A lysine on a surface loop stands out in this site on acetyl-CoA carboxylase from Lactobacillus paracollinoides. In the starting model, both chains of an antibody Fv meet there: VL holds the lysine's charged side chain while VH hydrogen-bonds to its backbone. Every structure and outcome described here is a computational prediction, and none has been measured.

Target sequence: MTKDVQLILERLQPFFKQRSQTRYWLQITDNHYGQTYNVFFNYQRKWHRLKSQPLHTLNTYNLADLEAIVTELQTLTKLTIDYVGFGEQVWPNRQQRIQRKPHGYE

Starting antibody: VH: EVQLVQSGAEVKKPGASVKVSCKASGYTYKGYIAHWVRQAPGQGLEWIGGIEFKNGNTYYRRKFQGRVTMTADTSTSTVYMELSSLRSEDTAVYYCARSLAPHPNLILKIQYWGQGTLVTVSS VL: DVQVTQSPSSLSASVGDRVTITCRSSQSLLDSSGSNVLSWYLHKPGKAPQLLIYDASKRASGVPDRFSGSGSGTDFTLTISSLQPEDFATYYCLQLVQLPFTFGQGTKVEIK

Co-folded model of the target and the binder:
Amino acid sequence: MTKDVQLILERLQPFFKQRSQTRYWLQITDNHYGQTYNVFFNYQRKWHRLKSQPLHTLNTYNLADLEAIVTELQTLTKLTIDYVGFGEQVWPNRQQRIQRKPHGYE
Amino acid sequence: EVQLVQSGAEVKKPGASVKVSCKASGYTYKGYIAHWVRQAPGQGLEWIGGIEFKNGNTYYRRKFQGRVTMTADTSTSTVYMELSSLRSEDTAVYYCARSLAPHPNLILKIQYWGQGTLVTVSS
Amino acid sequence: DVQVTQSPSSLSASVGDRVTITCRSSQSLLDSSGSNVLSWYLHKPGKAPQLLIYDASKRASGVPDRFSGSGSGTDFTLTISSLQPEDFATYYCLQLVQLPFTFGQGTKVEIK
């Protein structure tokens, strides 16, 4: 387990409380200005606004490294991962588009 | 790189106790279960029990209850299994292993294993 | 307790053969999230067990494509599509749905 993934899991622990009518997911952003990949834990209770908690900024700004980290995360968590700021980028290994549809970019 | 390193082989007499250690390196995440699994000669793998590293909660297979004690030292990233009142049928290789602690949002699998510790119980 | 039973207990095969091992559980291995929490391991004497398959069908990192898992509920299968020299070992299923966690009795795959 890589150091980035260990930090993400450690910082997730306080938020692993089951709440009724609540959706949970991870979000990874590509910050082009700062040249960082940032990981957030998102949750939204019915009738409430979205909450977003920063978990970790990756120690790398390399797409192949991000793909390896995401692949490892997907073997450890059932949470879906949403991607923001990736535009038309494609995973180097999987050869699939990273971001299905940009939120608020159109 | 994650490694689980166990203490060395032990030779014990019937009625004695043995304490096997398992130290992690390259693994800083604390929300895991350390499992202990053994294989006696000519036998299959047998789950003995587990300990939640963070809170010290233990789970023992009924067959070992009363003879096994698992403990964790968070300061050294080390877990221990002590088996008392040893019998010849306790001769086995003992493995430590790790999984994430069970949670609906986490995948439960035992991925990381120690190298094994041979415990021989003989007169 | 949940019991898991493997079949066959042993088999002889040649390099290149397709090998199928079954694991049958006394209870459903579906957890509350709908995952079948069954793992498959490869074990060689003097080595630690190696995770091959988790959640019944998902290959662990670094495990070759010739290994695949299938099944749901109580009936599970490990398939090796083309047996290689390094695949001669004992294979175990493990249920992780209910304490105490339990291994199958093992299936020894030997060279013919």

Numbering runs sequentially along each chain, without an antibody scheme. Antibody residues are marked VH or VL, and unmarked residues belong to the target. Each step is compared with the parent sequence, the best design up to that point.

## Step 1: VH 29 and VL 31

Together, VH Y29F and VL D31F are expected to hurt badly. In the parent, VH Tyr29 lies against Leu9, Glu10 and Gln13 on a target helix and hydrogen-bonds to Gln13, while VL Asp31 forms a salt bridge with the loop lysine, Lys78. Phenylalanine offers neither the tyrosine's hydroxyl nor the aspartate's charge. Either loss could matter, but the variant has no reliable modelled placement to inspect. The parent stays.

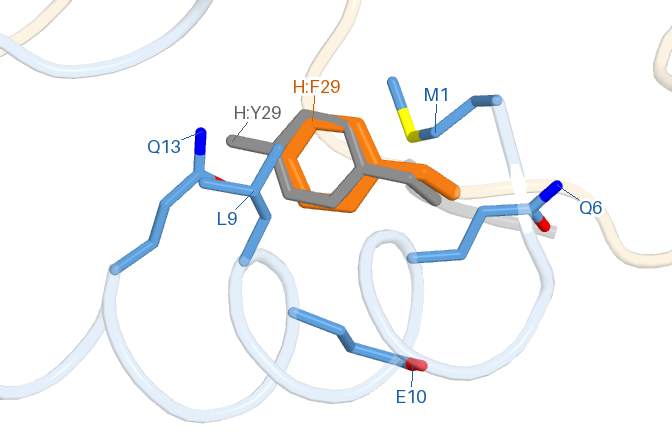
VH Y29F near target Leu9, Glu10 and Gln13, with the old side chain in gray, the new one in orange and target residues in blue. The close-ups each come from a single predicted structure, whose polar contacts are dashed; the text follows the consensus of the predictions, so the two can differ.

## Step 2: VH 27 and 106

Pairing VH Y27M with VH L106Y is expected to hurt. VH Tyr27 rests on Met1, whereas methionine only grazes Met1 and Gln6. VH Tyr106 keeps the leucine's contacts with Phe16 and Thr77 and also reaches Leu9, but nearby VH His103 loses its hydrogen bond to the Phe16 backbone. Thinner packing at Met1 or a bulky ring disturbing CDR-H3 may be responsible. Neither swap is kept.

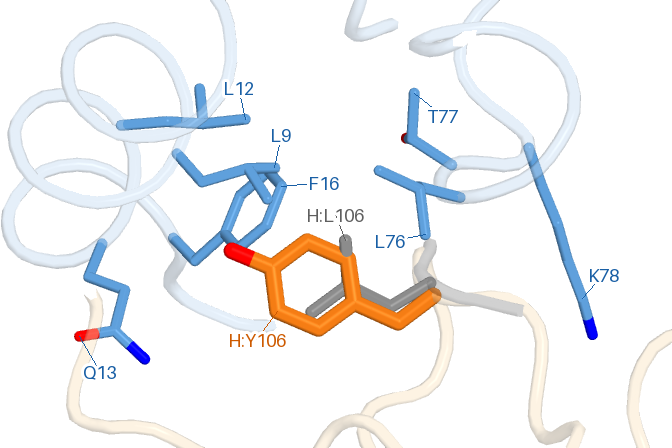
VH L106Y among target Leu9, Phe16 and Thr77.

## Step 3: VH 107 and 112

The swaps VH I107D and VH Y112P are expected to hurt severely. VH Ile107 lies along the target from Thr75 to Lys78, pairing its backbone with that of Leu76, while VH Tyr112 merely brushes Met1. The variant cannot be placed with confidence. Aspartate probably pays to shed water where isoleucine fits comfortably, and proline may distort the base of CDR-H3. Both swaps are dropped.

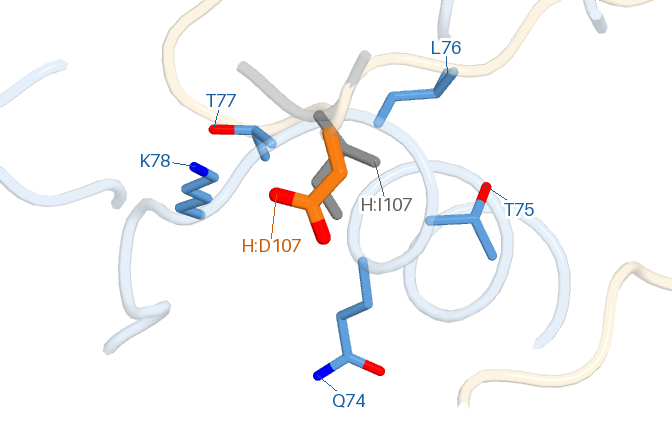
VH I107D, laid onto the parent's pose, beside target residues Gln74 to Lys78.

## Step 4: VH 28 and VL 31

VH T28V with VL D31I is expected to hurt a great deal. VH Thr28 hydrogen-bonds to Gln6 through both backbone and side chain, and valine has a similar shape without the hydroxyl. Isoleucine at VL 31 cannot form the salt bridge to Lys78. As in step 1, polar partners give way to hydrocarbon and no dependable complex emerges, though the cost of each swap is unknown. The parent is unchanged.

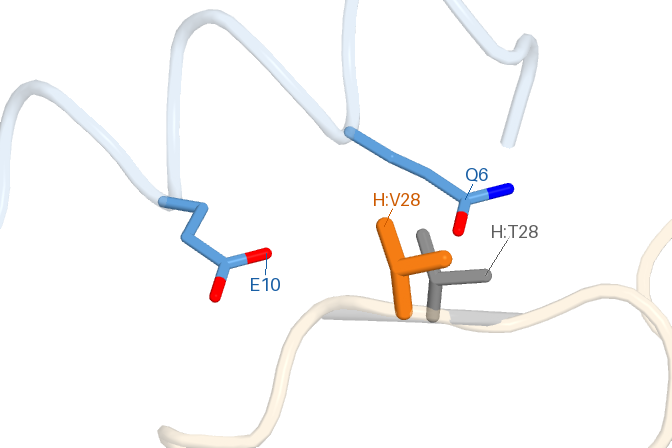
VH T28V next to target Gln6 and Glu10.

## Step 5: VH 103, 104 and 106

Combining VH H103W, VH P104T and VH L106N is expected to hurt badly. In the parent, VH His103 touches Phe16 and bonds to its backbone, VH Pro104 leans on Gln18, and VH Leu106 contacts Phe16 and Thr77. The swaps add bulk, remove proline's rigidity and put an amide beside an aromatic ring. Any of these could unsettle the loop, and the predicted arrangement is too uncertain to say which. None is retained.

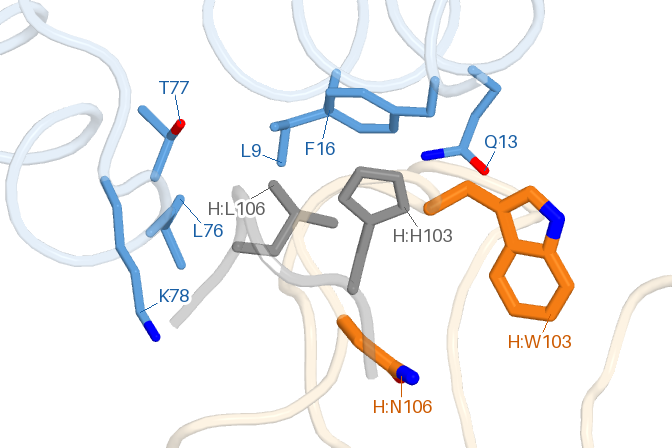
VH L106N and VH H103W, laid onto the parent's pose, near target Gln13, Phe16 and Thr77.

## Step 6: VH 106 and 109

VH L106E plus VH K109V is expected to hurt greatly, so the starting design remains the parent. Glutamate brings a charge to the leucine's place beside Phe16. Valine cannot reproduce the hydrogen bonds from VH Lys109 to the side chain and backbone of Thr75. Both are plausible costs, inferred from the parent because the variant finds no convincing position on the target.

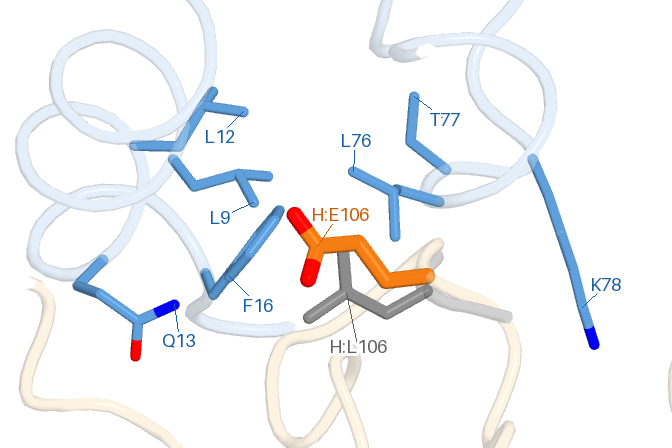
VH L106E, laid onto the parent's pose, with target Leu9, Phe16, Leu76 and Thr77.

## Step 7: VH 54 and VL 58

Together, VH K54R and VL K58R are expected to help. VH 54 only skims Gln13 with either side chain. VL Lys58 has no lasting target contact, but arginine there hydrogen-bonds to the backbone of Gln74, plausibly thanks to its longer reach and broad donor group. Elsewhere, VH Tyr29 gains contact with Met1 and VH His103 loses its bond to Phe16. The Gln74 bond is a likely contributor, although the swaps are not tested separately. Both enter the parent sequence.

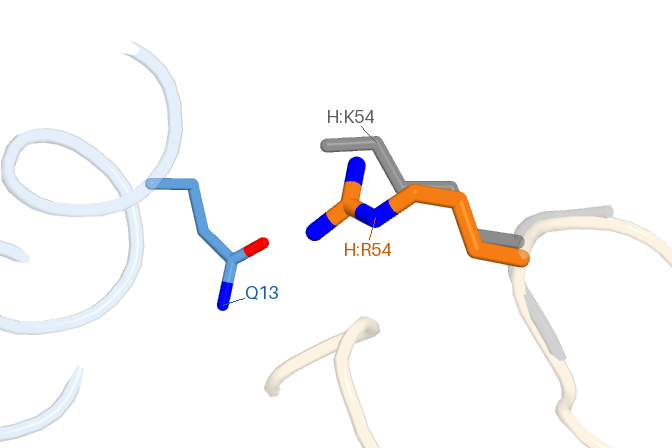
VH K54R beside target Gln13.

## Step 8: VH 33 and 105

Pairing VH I33T with VH N105D is expected to help. VH 33 makes no stable contact before or after. VH Asp105 preserves the asparagine's backbone hydrogen bonds to Thr77 and Lys78 and its contact with Leu79, while trading contact with Phe16 for a hydrogen bond to Gln18. A carboxylate is a good acceptor for a glutamine amide, which may explain the gain, though VH Thr33 could act indirectly. Both are carried forward.

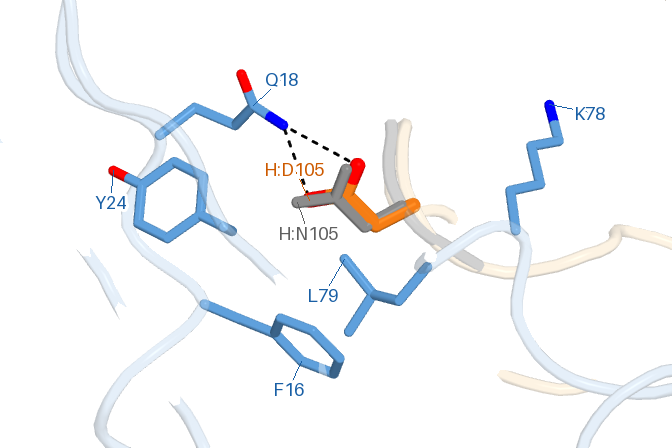
VH N105D among target Phe16, Gln18, Lys78 and Leu79.

## Step 9: VH 106 and VL 31

The swaps VH L106F and VL D31K are expected to hurt. Like tyrosine earlier, VH Phe106 adds Leu9 to the contacts with Phe16 and Thr77, and VH Lys109 also settles against Thr75. VL Lys31, however, loses the salt bridge and leaves Lys78 alone, as like charges tend to do. The extra packing apparently fails to compensate, or the ring itself fits poorly. The parent stands.

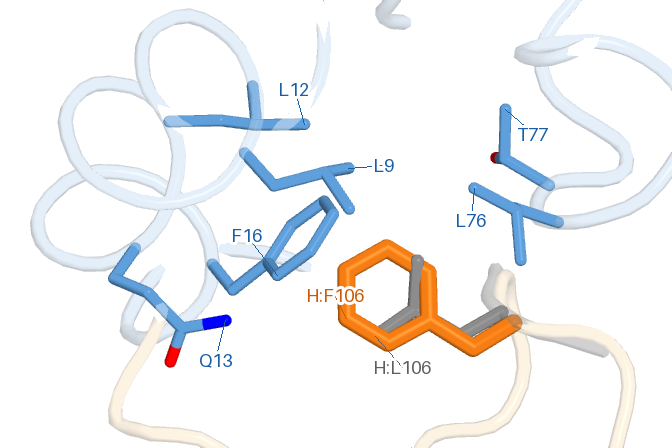
VH L106F near target Leu9, Phe16 and Thr77.

## Step 10: VH 102 and 105

VH P102L with VH D105F is expected to help. VH Phe105 gives up the hydrogen bond to Gln18 but keeps the backbone bonds, and it nestles against Phe16, Gln18, Tyr24, Phe41 and Leu79. This largely aromatic, hydrophobic patch plausibly rewards a ring more than a small acid. The gain comes despite a lost bond from the VH Lys30 backbone to Glu10. VH 102 has no steady contact in either form, but replacing proline could reshape the loop. Both swaps join the parent sequence.

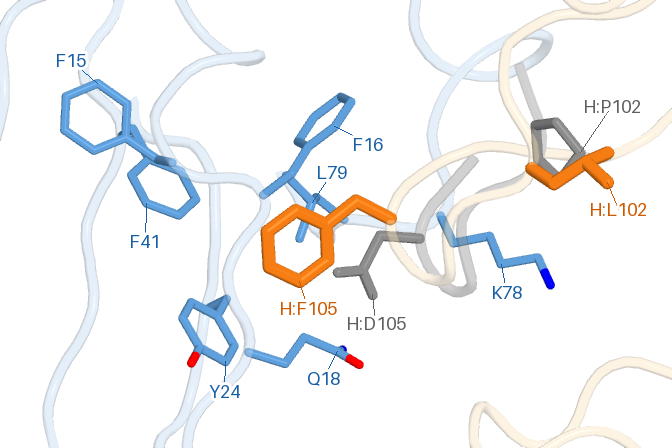
VH D105F and VH P102L with target Phe16, Gln18, Tyr24, Phe41 and Leu79.

## Step 11: VH 105 and VL 58

Combining VH F105G and VL R58K is expected to hurt severely. Glycine retains the backbone bonds to Thr77 and Lys78 but loses all the ring's packing, and VL Lys58 no longer holds Gln74. VH Tyr29 gains a bond to Gln13 and VH Leu106 a contact with Thr77, without rescuing the design. Backbone pairing thus seems unable to stand in for the lost side chains. Neither swap is kept.

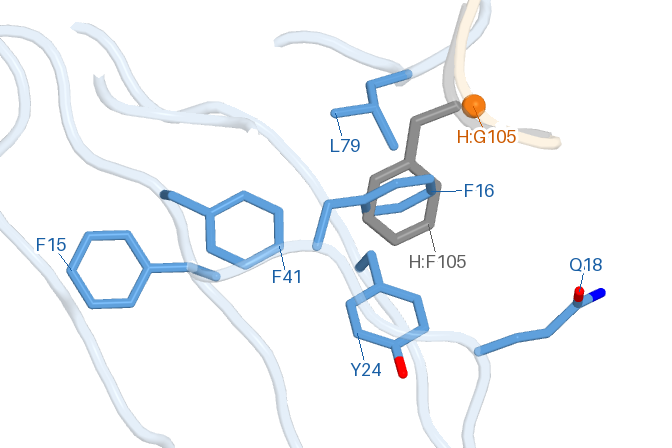
VH F105G facing target Phe16, Tyr24, Phe41 and Leu79.

## Step 12: VH 105 and VL 58 again

VH F105Y plus VL R58N is expected to hurt a great deal. VH Tyr105 keeps the backbone bonds and touches Phe16, Tyr24 and Leu79, but no longer Gln18 or Phe41. Its hydroxyl may be hard to accommodate in the patch. VL Asn58, much shorter than arginine, loses the Gln74 bond. VH Lys109 also lets go of the Thr75 backbone, although VH Leu106 gains contact with Thr77. The penalty cannot be divided between the swaps, and both are discarded.

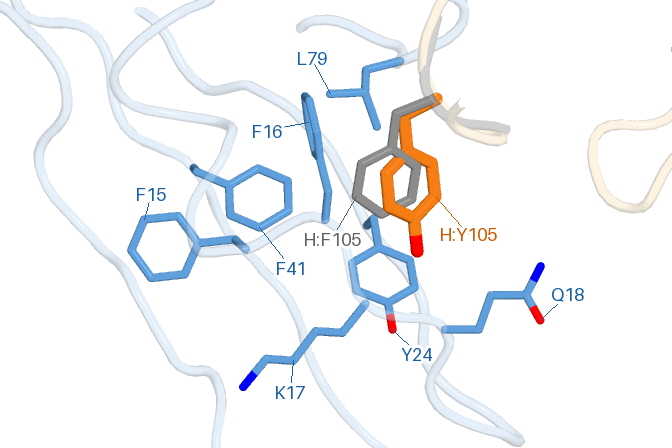
VH F105Y among target Phe16, Gln18, Tyr24, Phe41 and Leu79.

## Step 13: VH 30 and 52, VL 35

Together, VH K30T, VH E52D and VL S35A are expected to help. Neither VH position holds the target before or after, and alanine removes only the glancing contact of VL Ser35 with Lys78. Elsewhere, VH Tyr29 bonds to Gln13, VH Leu100 reaches Leu9, and VH His103 moves its hydrogen bond from the backbone of Phe16 to that of Gln13. VH Phe105 and VH Leu106 both lose contact with Phe16. The swapped residues' own contacts do not explain the gain, which may reflect a resettling of the loops. All three are carried forward.

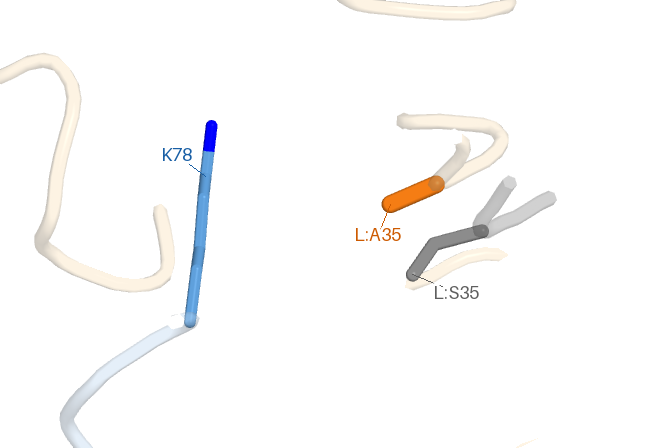
VL S35A beside target Lys78.

## Step 14: VH 104 and 105

Pairing VH P104E with VH F105Y is expected to hurt. VH Glu104 exchanges proline's packing against Phe16 and Gln18 for a hydrogen bond to Gln18. VH Tyr105 picks up Phe16 but loses Phe15, Gln18 and Phe41, echoing step 12. Around them, VH His103 shifts from Gln13 back to the Phe16 backbone, VH Leu100 leaves Leu9, VH Leu106 regains Phe16, and VH Arg54 bonds to Gln13. The new contacts seem not to repay the lost packing, and the parent stays.

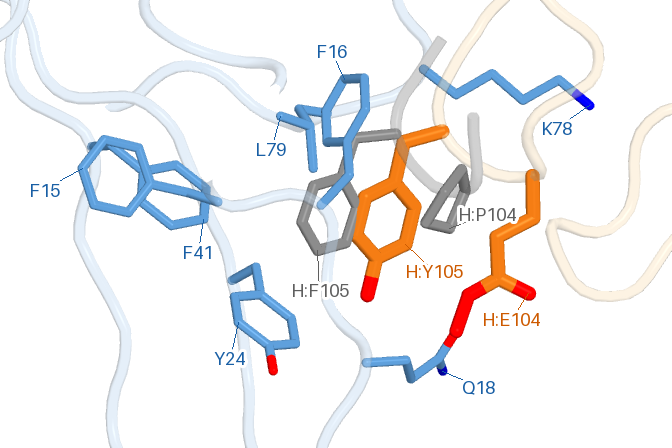
VH F105Y and VH P104E near target Phe15, Phe16, Gln18, Tyr24 and Phe41.

## The resulting design

The best design is the one from step 13, which is predicted to be far better than the start and has a confidently modelled interface. It carries K30T, I33T, E52D, K54R, P102L and N105F in VH, with S35A and K58R in VL.

Final antibody: VH: EVQLVQSGAEVKKPGASVKVSCKASGYTYTGYTAHWVRQAPGQGLEWIGGIDFRNGNTYYRRKFQGRVTMTADTSTSTVYMELSSLRSEDTAVYYCARSLALHPFLILKIQYWGQGTLVTVSS VL: DVQVTQSPSSLSASVGDRVTITCRSSQSLLDSSGANVLSWYLHKPGKAPQLLIYDASRRASGVPDRFSGSGSGTDFTLTISSLQPEDFATYYCLQLVQLPFTFGQGTKVEIK

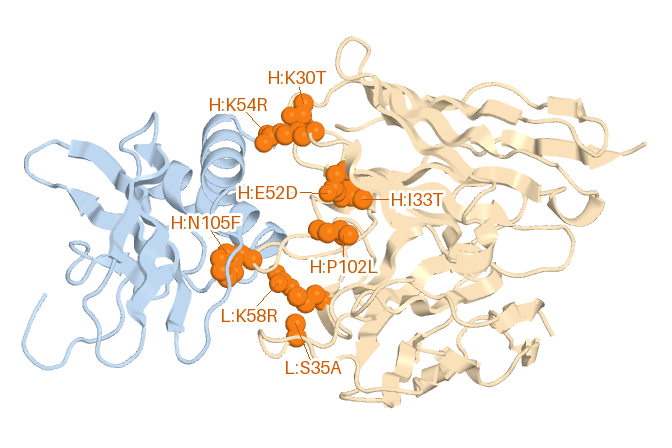
The whole final complex, with the target in pale blue, the antibody in pale orange and side chains that differ from the start as orange spheres.

## What this target wants

The predictions favor a CDR-H3 whose backbone pairs with the target from Leu76 to Lys78, with hydrophobic side chains alongside. VH Ile107 covers that stretch, while phenylalanine at VH 105 reaches the patch formed by Phe15, Tyr24, Phe41 and Leu79. VH His103 and VH Pro104 lie against Phe16, and VH Leu100 spans Leu9 and Leu76.

Around this core, the models favor matched polar partners: aspartate at VL 31 for Lys78, and long basic donors at VL 58 and VH 109 for the backbones of Gln74 and Thr75. Toward the target's N-terminus, VH Tyr27 covers Met1, hydroxyl-bearing VH Thr28 and VH Tyr29 bond to Gln6 and Gln13, and VH Arg54 forms a salt bridge with Glu10 in the final model.

Because every step combines swaps, the cautions for single positions are inferences. The predictions disfavor designs with glycine or tyrosine in place of VH Phe105, an acid at VH 107, a hydrophobic or basic residue at VL 31, or a shorter replacement for VL Arg58. Leucine also remains the safest choice at VH 106, despite lacking a steady contact in the final model, since every variant with a polar, charged or aromatic residue there is expected to hurt.